Q: What chemical problem does this site pose?

A: The target, an RNA polymerase sigma-70 domain-containing protein from Bacillaceae, mixes greasy and charged side chains across helices and loops. An antibody must cover the former while accommodating the latter. All structures and effects here are computed by comparing predicted interfaces, not measured.

Q: Numbering runs sequentially along each chain, and residues without a chain label are the target's.

Target: MQSLNYEDQALWARWKEWKDPAAGDDLMRRYMPLVTYHVGRISIGLPKSVHKEDLISLGMLGLYDALEKFDPGRDLKFDTYASFRIRGAIIDGLRKEDWLPRTSREKKKK

Starting antibody Fv: VH: EVQLVQSGAEVKKPGESLRISCKGSGYTFTKYVISWVRQMPGKGLEWMGRISPKAGNTNYSPSFQGHVTLSADKSISTAYLQWSSLKASDTAIYYCARVLVEYDDTLGSWGQGTLVTVSS VL: DIQMTQSPSSLSASVGDRVTITCRASQSIFSYLNWYQQKPGKAPKLLIYAADKLQSGVPSRFSGRLSGTDFTLTISSLQPEDFATYYCQQILEFPLTFGQGTKVEIK

Computed backbone of the complex, before any changes:
């Protein structure tokens, strides 16, 4: 199994080898549906007062971090790696903003 | 272990209302989204929508938006699929299904199905 | 909406045959593809999730592969109990969509 899908190989070469900003932008756009996926699956269980725009912003930071850190030489698909990073970024952001149960964080400001 | 038990078969006339149920057991009901899937006689599977029992939030397939209502009563671990006015074309088997893991839409556990027959 | 085109719509095969069923997505869905088995008169059962991961309790003769937007389910040695209809489903975008199904008949 390839660590990158066939259609992405040229974009990844431009990004990892030359840090081509246009390739980075193209990769972000191509994988943006992963951000939308994780926001949709996390947000359905949250109060409607939690804005999806905030979750999307957190997820995009996770996706960008994944683009920077992913090693294309790994035997791991990028969508698997990125999904882990995106979901983690969203959940970590929710904990900082006091939107999840705080069993491990006992201190409340309110 | 995980079980979804659906209410029994229904025979109805066009224009009547109906609510069918899906009772979950063997897991924490509020942690997992429930989807509903229709199968018309001799046809394939169609995703109708999903509900979070925790928050009550829903997503509907456009084909079913405005025609059906999804709800849940977390105090009795039960999800519902409801029509306010049935059509003959609603004749089908309806499945409820629980997602495999939290934050997913892979349908890991399925109810036994509820046959709904709508005829004049 | 993302369309899932499943082929063939039906097939007949002998016990012991290698069987391959294909789904094609109308756009990229990454690995967000599941396979279900439905035997006559019964609810569907999850076989494969994330395109290539075998669900617990599913025999190892079942496997999944992906290449771009093409997905395959393979039964390496068909058994009599594999008589069923098989469905793929994309879960990337709403509405979630199934392929039309492939009916597998045992000779």
């Amino acid at each position: 199994m390839q660590s990158l899908n066939y259609e992405d190989q040229a974009l990844w070469a431009r990004w990892k080898e030359w840090k081509d900003p246009a390739a980075g932008d193209d990769l972000m756009r191509r994988y943006m549906p992963l951000v939308t996926y994780h926001v949709g699956r996390i947000s359905i269980g949250l109060p409607k007062s939690v804005h999806k725009e905030d979750l999307i912003s957190l997820g995009m930071l996770g996706l960008y971090d994944a683009l920077e850190k992913f090693d294309p030489g790994r035997d791991l698909k990028f969508d698997t790696y990125a999904s882990f990073r995106i979901r983690g970024a969203i959940i970590d952001g929710l904990r900082k903003e006091d939107w999840l149960p705080r069993t491990s964080r006992e201190k409340k400001k309110k | 272990e995980v079980q979804l038990v659906q209410s029994g078969a229904e025979v109805k006339k066009p224009g009547e209302s109906l609510r069918i149920s899906c009772k979950g057991s063997g897991y924490t009901f509020t942690k997992y989204v429930i989807s509903w899937v229709r199968q018309m006689p001799g046809k394939g599977l169609e995703w109708m929508g999903r509900i979070s029992p925790k928050a009550g939030n829903t997503n509907y397939s456009p084909s079913f938006q405005g025609h059906v209502t999804l709800s849940a009563d977390k105090s009795i671990s039960t999800a519902y699929l409801q029509w306010s006015s049935l059509k003959a074309s609603d004749t089908a088997i309806y499945y409820c299904a629980r997602v495999l893991v939290e934050y997913d839409d892979t349908l890991g556990s399925w109810g036994q199905g509820t046959l709904v027959t709508v005829s004049s | 909406d993302i369309q899932m085109t499943q082929s063939p719509s039906s097939l007949s095969a002998s016990v012991g045959d290698r069987v391959t069923i294909t789904c094609r997505a109308s756009q990229s869905i990454f690995s967000y593809l599941n396979w279900y088995q439905q035997k006559p008169g019964k609810a569907p059962k999850l076989l494969i999730y994330a395109a290539d991961k075998l669900q617990s309790g599913v025999p190892s003769r079942f496997s999944g592969r992906l290449s771009g937007t093409d997905f395959t389910l393979t039964i390496s040695s068909l058994q009599p109990e594999d008589f069923a209809t098989y469905y793929c489903q994309q879960i990337l975008e709403f509405p979630l969509t199934f392929g039309q199904g492939t009916k597998v008949e045992i000779k």

Predict how heavy-chain p.Asn59Met + light-chain p.Phe30Tyr affects complex formation. The asparagine grazes Ile44; the phenylalanine lies against Tyr31, Pro33, Leu34 and Asp79.

A: It is predicted to be strongly disfavoured, with no reliable pose. A hydroxyl may suit that largely greasy patch poorly, but either substitution could be responsible. The parent sequence changes only when a trial improves on it.

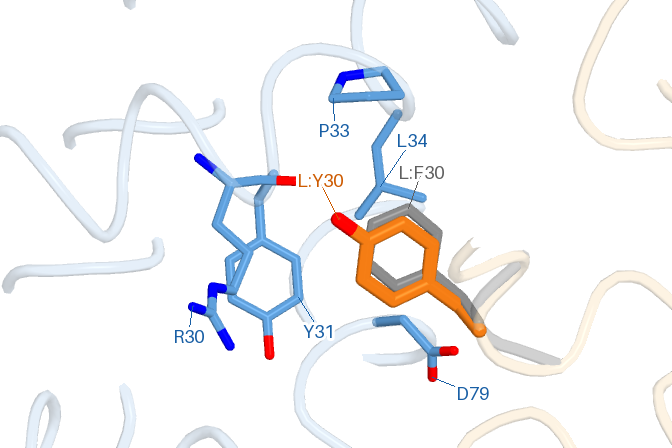
Light-chain p.Phe30Tyr overlaid on the earlier pose near Tyr31, Pro33 and Leu34, with the old side chain gray, the new orange and the target blue. These views use one predicted model apiece and draw its polar contacts as dashes; the text counts only contacts that most of the models share.

Q: Is heavy-chain p.Arg50Gly + p.Asn59Gln + p.Asp105Leu favourable? The arginine hydrogen-bonds to Gly40's backbone and touches Ile44, the asparagine grazes Ile44, and the aspartate pairs with Arg41.

A: No, it is predicted to be very unfavourable. No dependable pose emerges, plausibly in part because leucine cannot form the salt bridge.

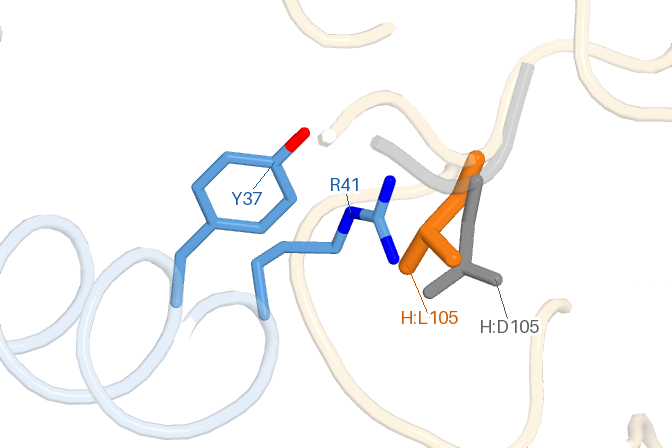
Heavy-chain p.Asp105Leu with Tyr37 and Arg41.

Q: True or false: heavy-chain p.Ala55Tyr + light-chain p.Ser31Glu costs binding. The alanine touches Gly45; the serine hydrogen-bonds to Asp79.

A: False; predicted binding improves, and both carry forward. The tyrosine spreads across Gly45, Leu46 and Pro47. That coverage probably outweighs the glutamate, which trades hydrogen bonds for like charge beside Asp79, and the loss of light-chain Asp52's salt bridge to Lys77.

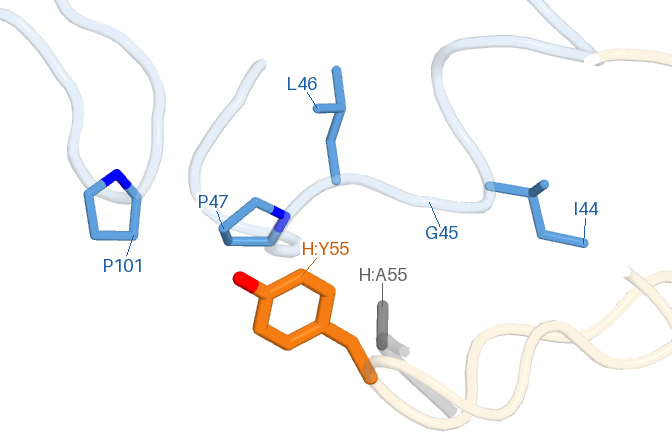
Heavy-chain p.Ala55Tyr with Gly45, Leu46 and Pro47.

Q: Predict the effect of light-chain p.Tyr32Lys + p.Leu92Arg. Both old residues touch Tyr37; the tyrosine also contacts Leu34 and Ser83, the leucine Pro33.

A: The complex is predicted to be much less favoured, without a settled pose. Two added charges on this greasy surface may be too many.

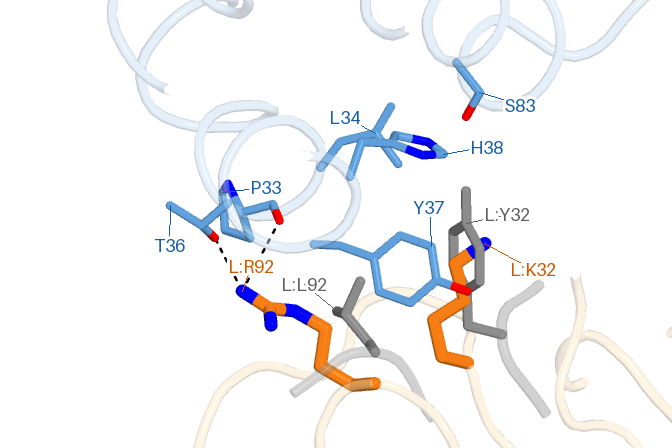
Light-chain p.Tyr32Lys + p.Leu92Arg with Pro33, Leu34 and Tyr37.

Q: Is heavy-chain p.Arg50Tyr + p.Val101Asp + light-chain p.Glu31Ser favourable? The arginine contacts Gly40 and Ile44 beside positive Arg41, the valine has no lasting contact, and the glutamate neighbours Asp79.

A: No, the prediction is far poorer, with no reliable pose. The contacts do not explain why.

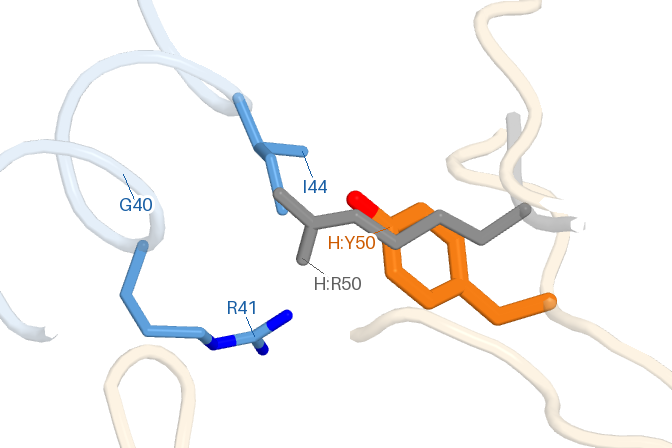
Heavy-chain p.Arg50Tyr with Gly40, Arg41 and Ile44.

Q: True or false: heavy-chain p.Ser52Pro + p.Asp105Glu costs binding. The serine touches Ile44; the aspartate pairs with Arg41.

A: True, much predicted binding is lost, and the pose is uncertain. Proline may distort the loop, or the longer acid may misplace its charge.

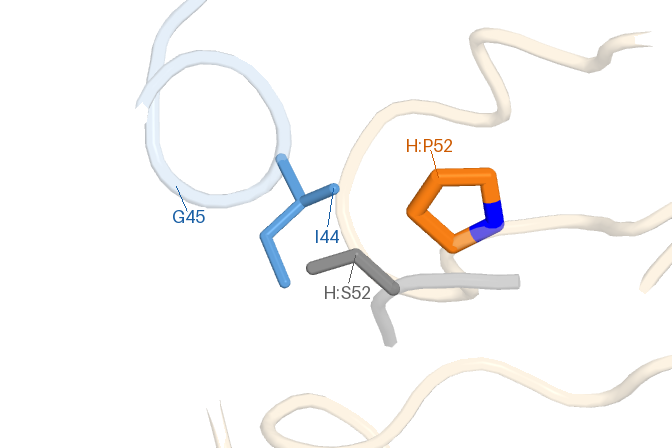
Heavy-chain p.Ser52Pro with Ile44 and Gly45.

Q: Predict the effect of heavy-chain p.Ile51Tyr + light-chain p.Leu92Gly + p.Phe94Leu. The isoleucine grazes Ile44, the leucine covers Pro33 and Tyr37, and the phenylalanine rests on Arg41.

A: Complex formation is predicted to suffer greatly. The pose shifts: the tyrosine finds no lasting contact, the glycine's backbone bonds to Tyr37, and the new leucine meets Ile44. Lost packing around Tyr37 and Arg41 probably contributes.

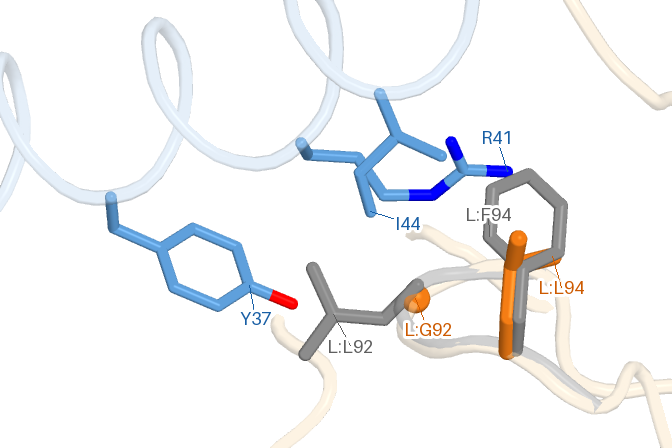
Light-chain p.Leu92Gly + p.Phe94Leu with Tyr37, Arg41 and Ile44, the old binder overlaid on the new pose.

Q: Is heavy-chain p.Asn59Arg + p.Asp104Asn favourable? The asparagine grazes Ile44; the aspartate hydrogen-bonds to Tyr37.

A: No, it is predicted to be highly unfavourable, with no trustworthy pose. Both make the binder more positive, which may clash with the target's Arg41.

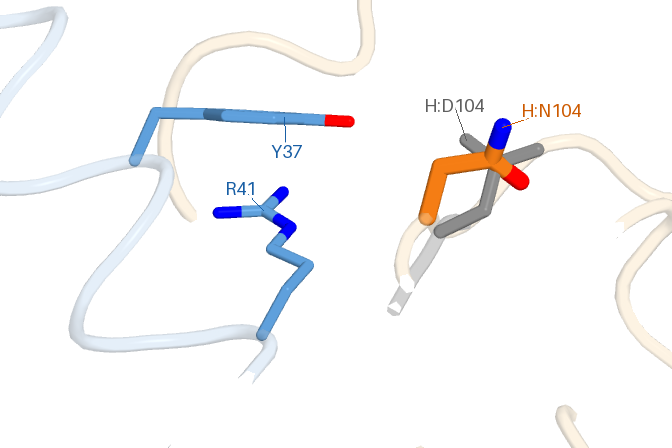
Heavy-chain p.Asp104Asn overlaid on the earlier pose near Tyr37 and Arg41.

Q: True or false: heavy-chain p.Asn57Ser + light-chain p.Ile91Val costs binding. The asparagine hydrogen-bonds to Lys48 and the backbone of Ile44 and Leu46; the isoleucine's backbone bonds to Arg41.

A: True, predicted binding falls sharply. The valine keeps its bond, but the serine merely touches Ile44, probably too short to replace the amide's network.

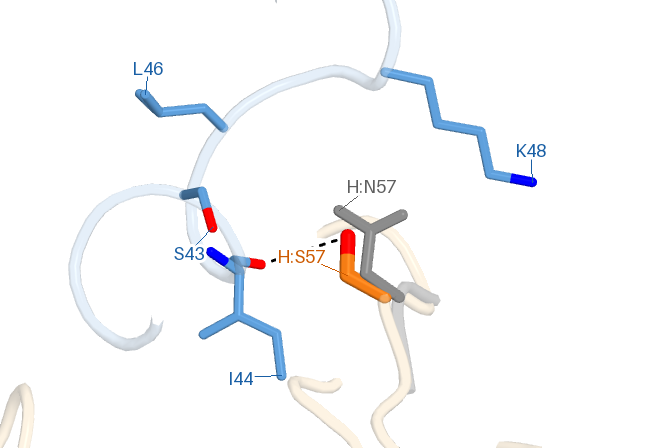
Heavy-chain p.Asn57Ser with Ile44, Leu46 and Lys48.

Q: Predict the effect of heavy-chain p.Arg50Tyr + p.Val99Pro + light-chain p.Glu31Ser. Again the arginine sits by Gly40, Arg41 and Ile44, and the glutamate by Asp79; this valine also lacks lasting contact.

A: Complex formation is predicted to be favoured, and all three enter the parent sequence. The tyrosine lies against Arg41 and Ile44, the serine regains its Asp79 bonds, and the proline grazes Arg41. Relieving two like-charge pairings probably helps. The earlier trial with this tyrosine and serine differs only at heavy-chain 99 and 101, suggesting that the aspartate there hurts, the proline helps, or both.

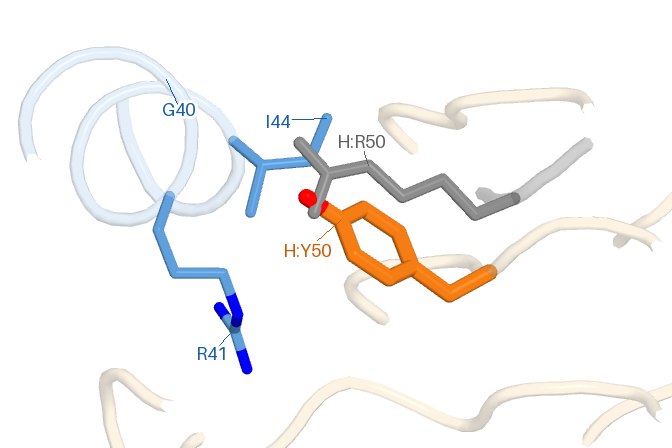
Heavy-chain p.Arg50Tyr with Gly40, Arg41 and Ile44.

Q: Is heavy-chain p.Val33Leu + light-chain p.Tyr32His favourable? The valine touches Arg41; the tyrosine covers Leu34 and Tyr37 and hydrogen-bonds to His38 and Ser83.

A: No, it is predicted to be far worse, without a reliable pose. Leucine may crowd Arg41, though the histidine could also contribute.

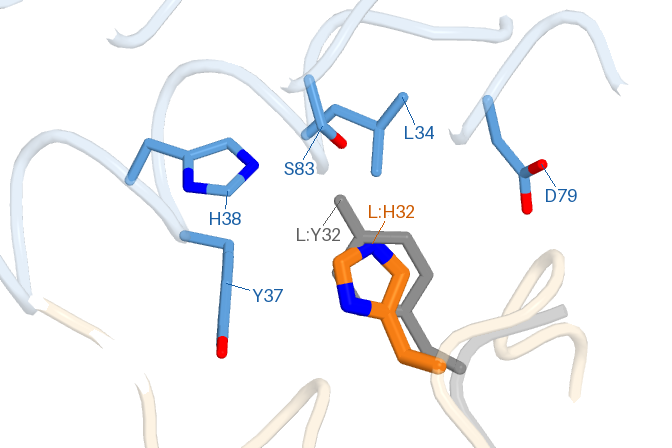
Light-chain p.Tyr32His with Leu34, Tyr37, His38 and Ser83.

Q: True or false: heavy-chain p.Glu102Trp + light-chain p.Tyr32Arg costs binding. The glutamate's backbone bonds to Arg41; the tyrosine contacts Leu34, Tyr37, His38 and Ser83.

A: False; predicted binding increases, and both carry forward. The tryptophan keeps the backbone bond and covers Ile42 and Ile91, while heavy-chain Tyr103 moves from them to Arg87. The new arginine touches only Tyr37. Burying the isoleucines plausibly drives the gain, though neither substitution appears alone.

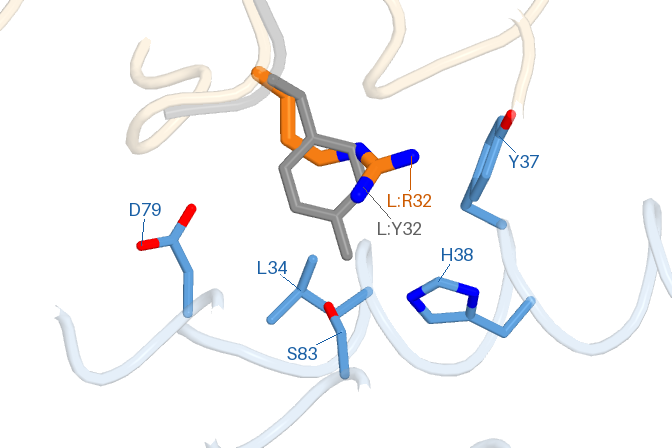
Light-chain p.Tyr32Arg with Leu34, Tyr37, His38 and Ser83.

Q: Predict the effect of heavy-chain p.Tyr50Trp + light-chain p.Ala50Arg. The tyrosine touches Arg41 and Ile44; the alanine grazes Lys77.

A: Complex formation is predicted to be disfavoured. The tryptophan keeps the same partners and the arginine reaches Thr80, so the contacts offer no clear explanation.

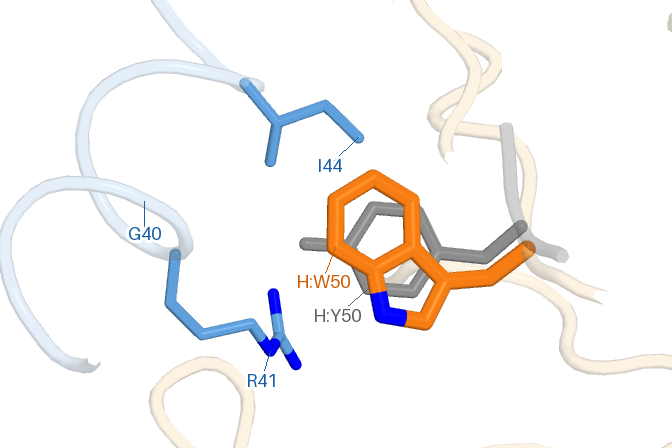
Heavy-chain p.Tyr50Trp with Gly40, Arg41 and Ile44.

Q: Is heavy-chain p.Tyr55Gly + p.Thr58Ile favourable? The tyrosine covers Gly45, Leu46 and Pro47; the threonine grazes Ile44.

A: No, it is predicted to be unfavourable. The isoleucine still only grazes Ile44, while glycine leaves the loop uncovered, the likelier cause.

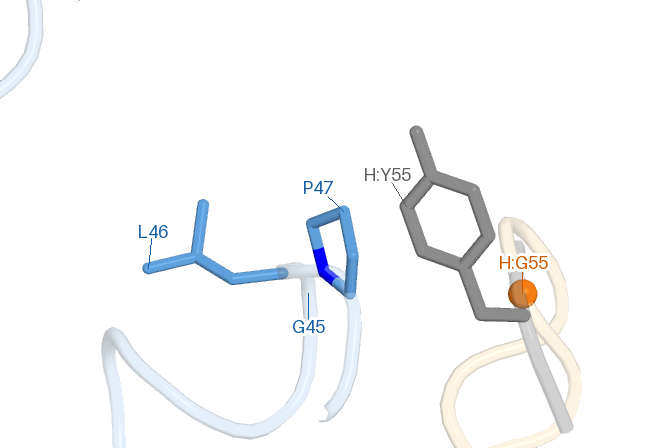
Heavy-chain p.Tyr55Gly with Gly45, Leu46 and Pro47.

Q: True or false: heavy-chain p.Asn57Ser + p.Asp104Pro costs binding. The asparagine bonds to the Ile44 and Leu46 backbone; the aspartate touches Tyr37, and its backbone bonds to Arg41.

A: True, the predicted loss is large, with no settled pose. Serine probably again forfeits hydrogen bonds, and proline may bend the loop.

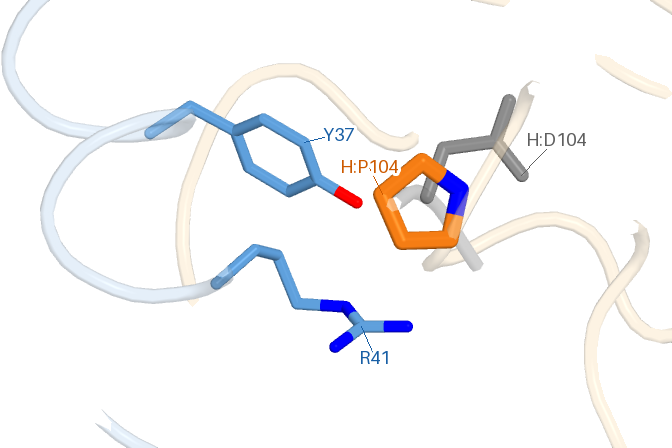
Heavy-chain p.Asp104Pro overlaid on the earlier pose near Tyr37 and Arg41.

Q: Predict the effect of heavy-chain p.Tyr55Ile + p.Tyr103Arg + light-chain p.Ser31Arg. The first tyrosine covers Gly45 to Pro47, the second Arg87; the serine touches Lys77 and bonds to Asp79.

A: The complex is predicted to be strongly disfavoured, its pose unresolved. Arginines facing the target's Arg87 and Lys77 may be repelled.

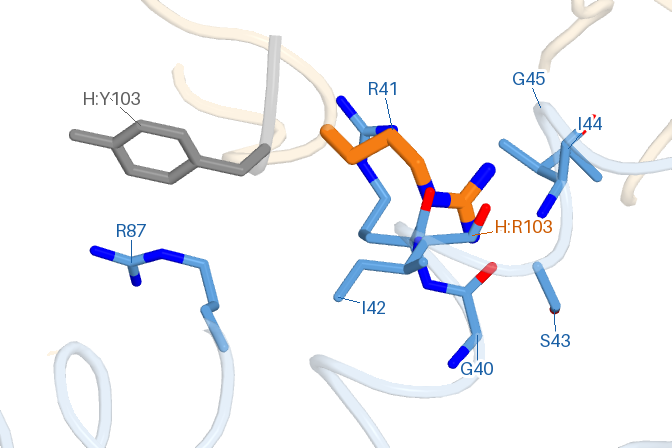
Heavy-chain p.Tyr103Arg overlaid on the earlier pose near Arg41, Ile42 and Arg87.

Q: Is heavy-chain p.Tyr55Arg + light-chain p.Ser31Gly + p.Arg32Asn favourable? The tyrosine covers Gly45 to Pro47, the serine bonds to Asp79, and the arginine touches Tyr37.

A: No, it is predicted to be much poorer, with no dependable pose. Losing both the ring and the serine's hydroxyl may loosen separate anchors.

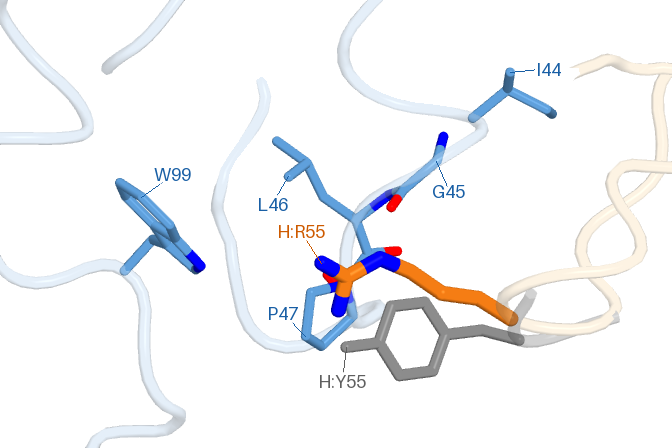
Heavy-chain p.Tyr55Arg overlaid on the earlier pose near Gly45, Leu46 and Pro47.

Q: Which design is best overall?

A: The one carrying heavy-chain p.Arg50Tyr + p.Ala55Tyr + p.Val99Pro + p.Glu102Trp + light-chain p.Tyr32Arg. Its interface is confidently predicted and far better than the starting one.

Final antibody: VH: EVQLVQSGAEVKKPGESLRISCKGSGYTFTKYVISWVRQMPGKGLEWMGYISPKYGNTNYSPSFQGHVTLSADKSISTAYLQWSSLKASDTAIYYCARPLVWYDDTLGSWGQGTLVTVSS VL: DIQMTQSPSSLSASVGDRVTITCRASQSIFSRLNWYQQKPGKAPKLLIYAADKLQSGVPSRFSGRLSGTDFTLTISSLQPEDFATYYCQQILEFPLTFGQGTKVEIK

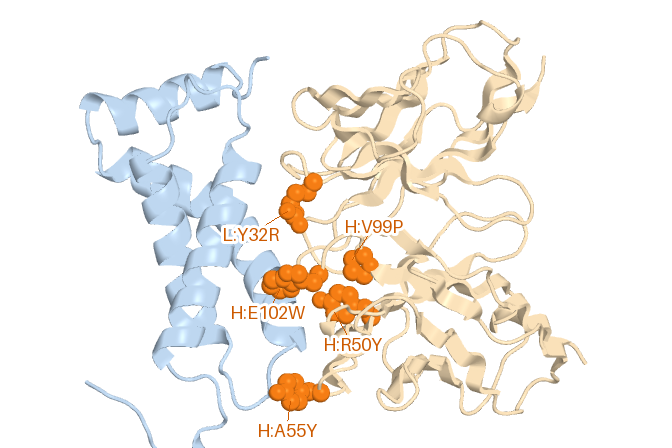
The final complex, target pale blue and binder pale orange, with changed side chains as orange spheres.

Q: What does this target want from a binder?

A: The predictions favour heavy-chain aromatics: Tyr50 against Arg41 and Ile44, Tyr55 over Gly45 to Pro47, Trp102 on Ile42 and Ile91, and Tyr103 on Arg87. Light-chain Phe30, Leu92 and Phe94 cover the Tyr31 to Arg41 stretch. Polar anchors appear to need the right length: heavy-chain Asn57 for the loop backbone, heavy-chain Asp105 for Arg41, and light-chain Ser31 for Asp79. Since substitutions always come in groups, individual credit remains inferred, but the predictions discourage trimming these side chains or adding positive charge near Arg41, Lys77 and Arg87.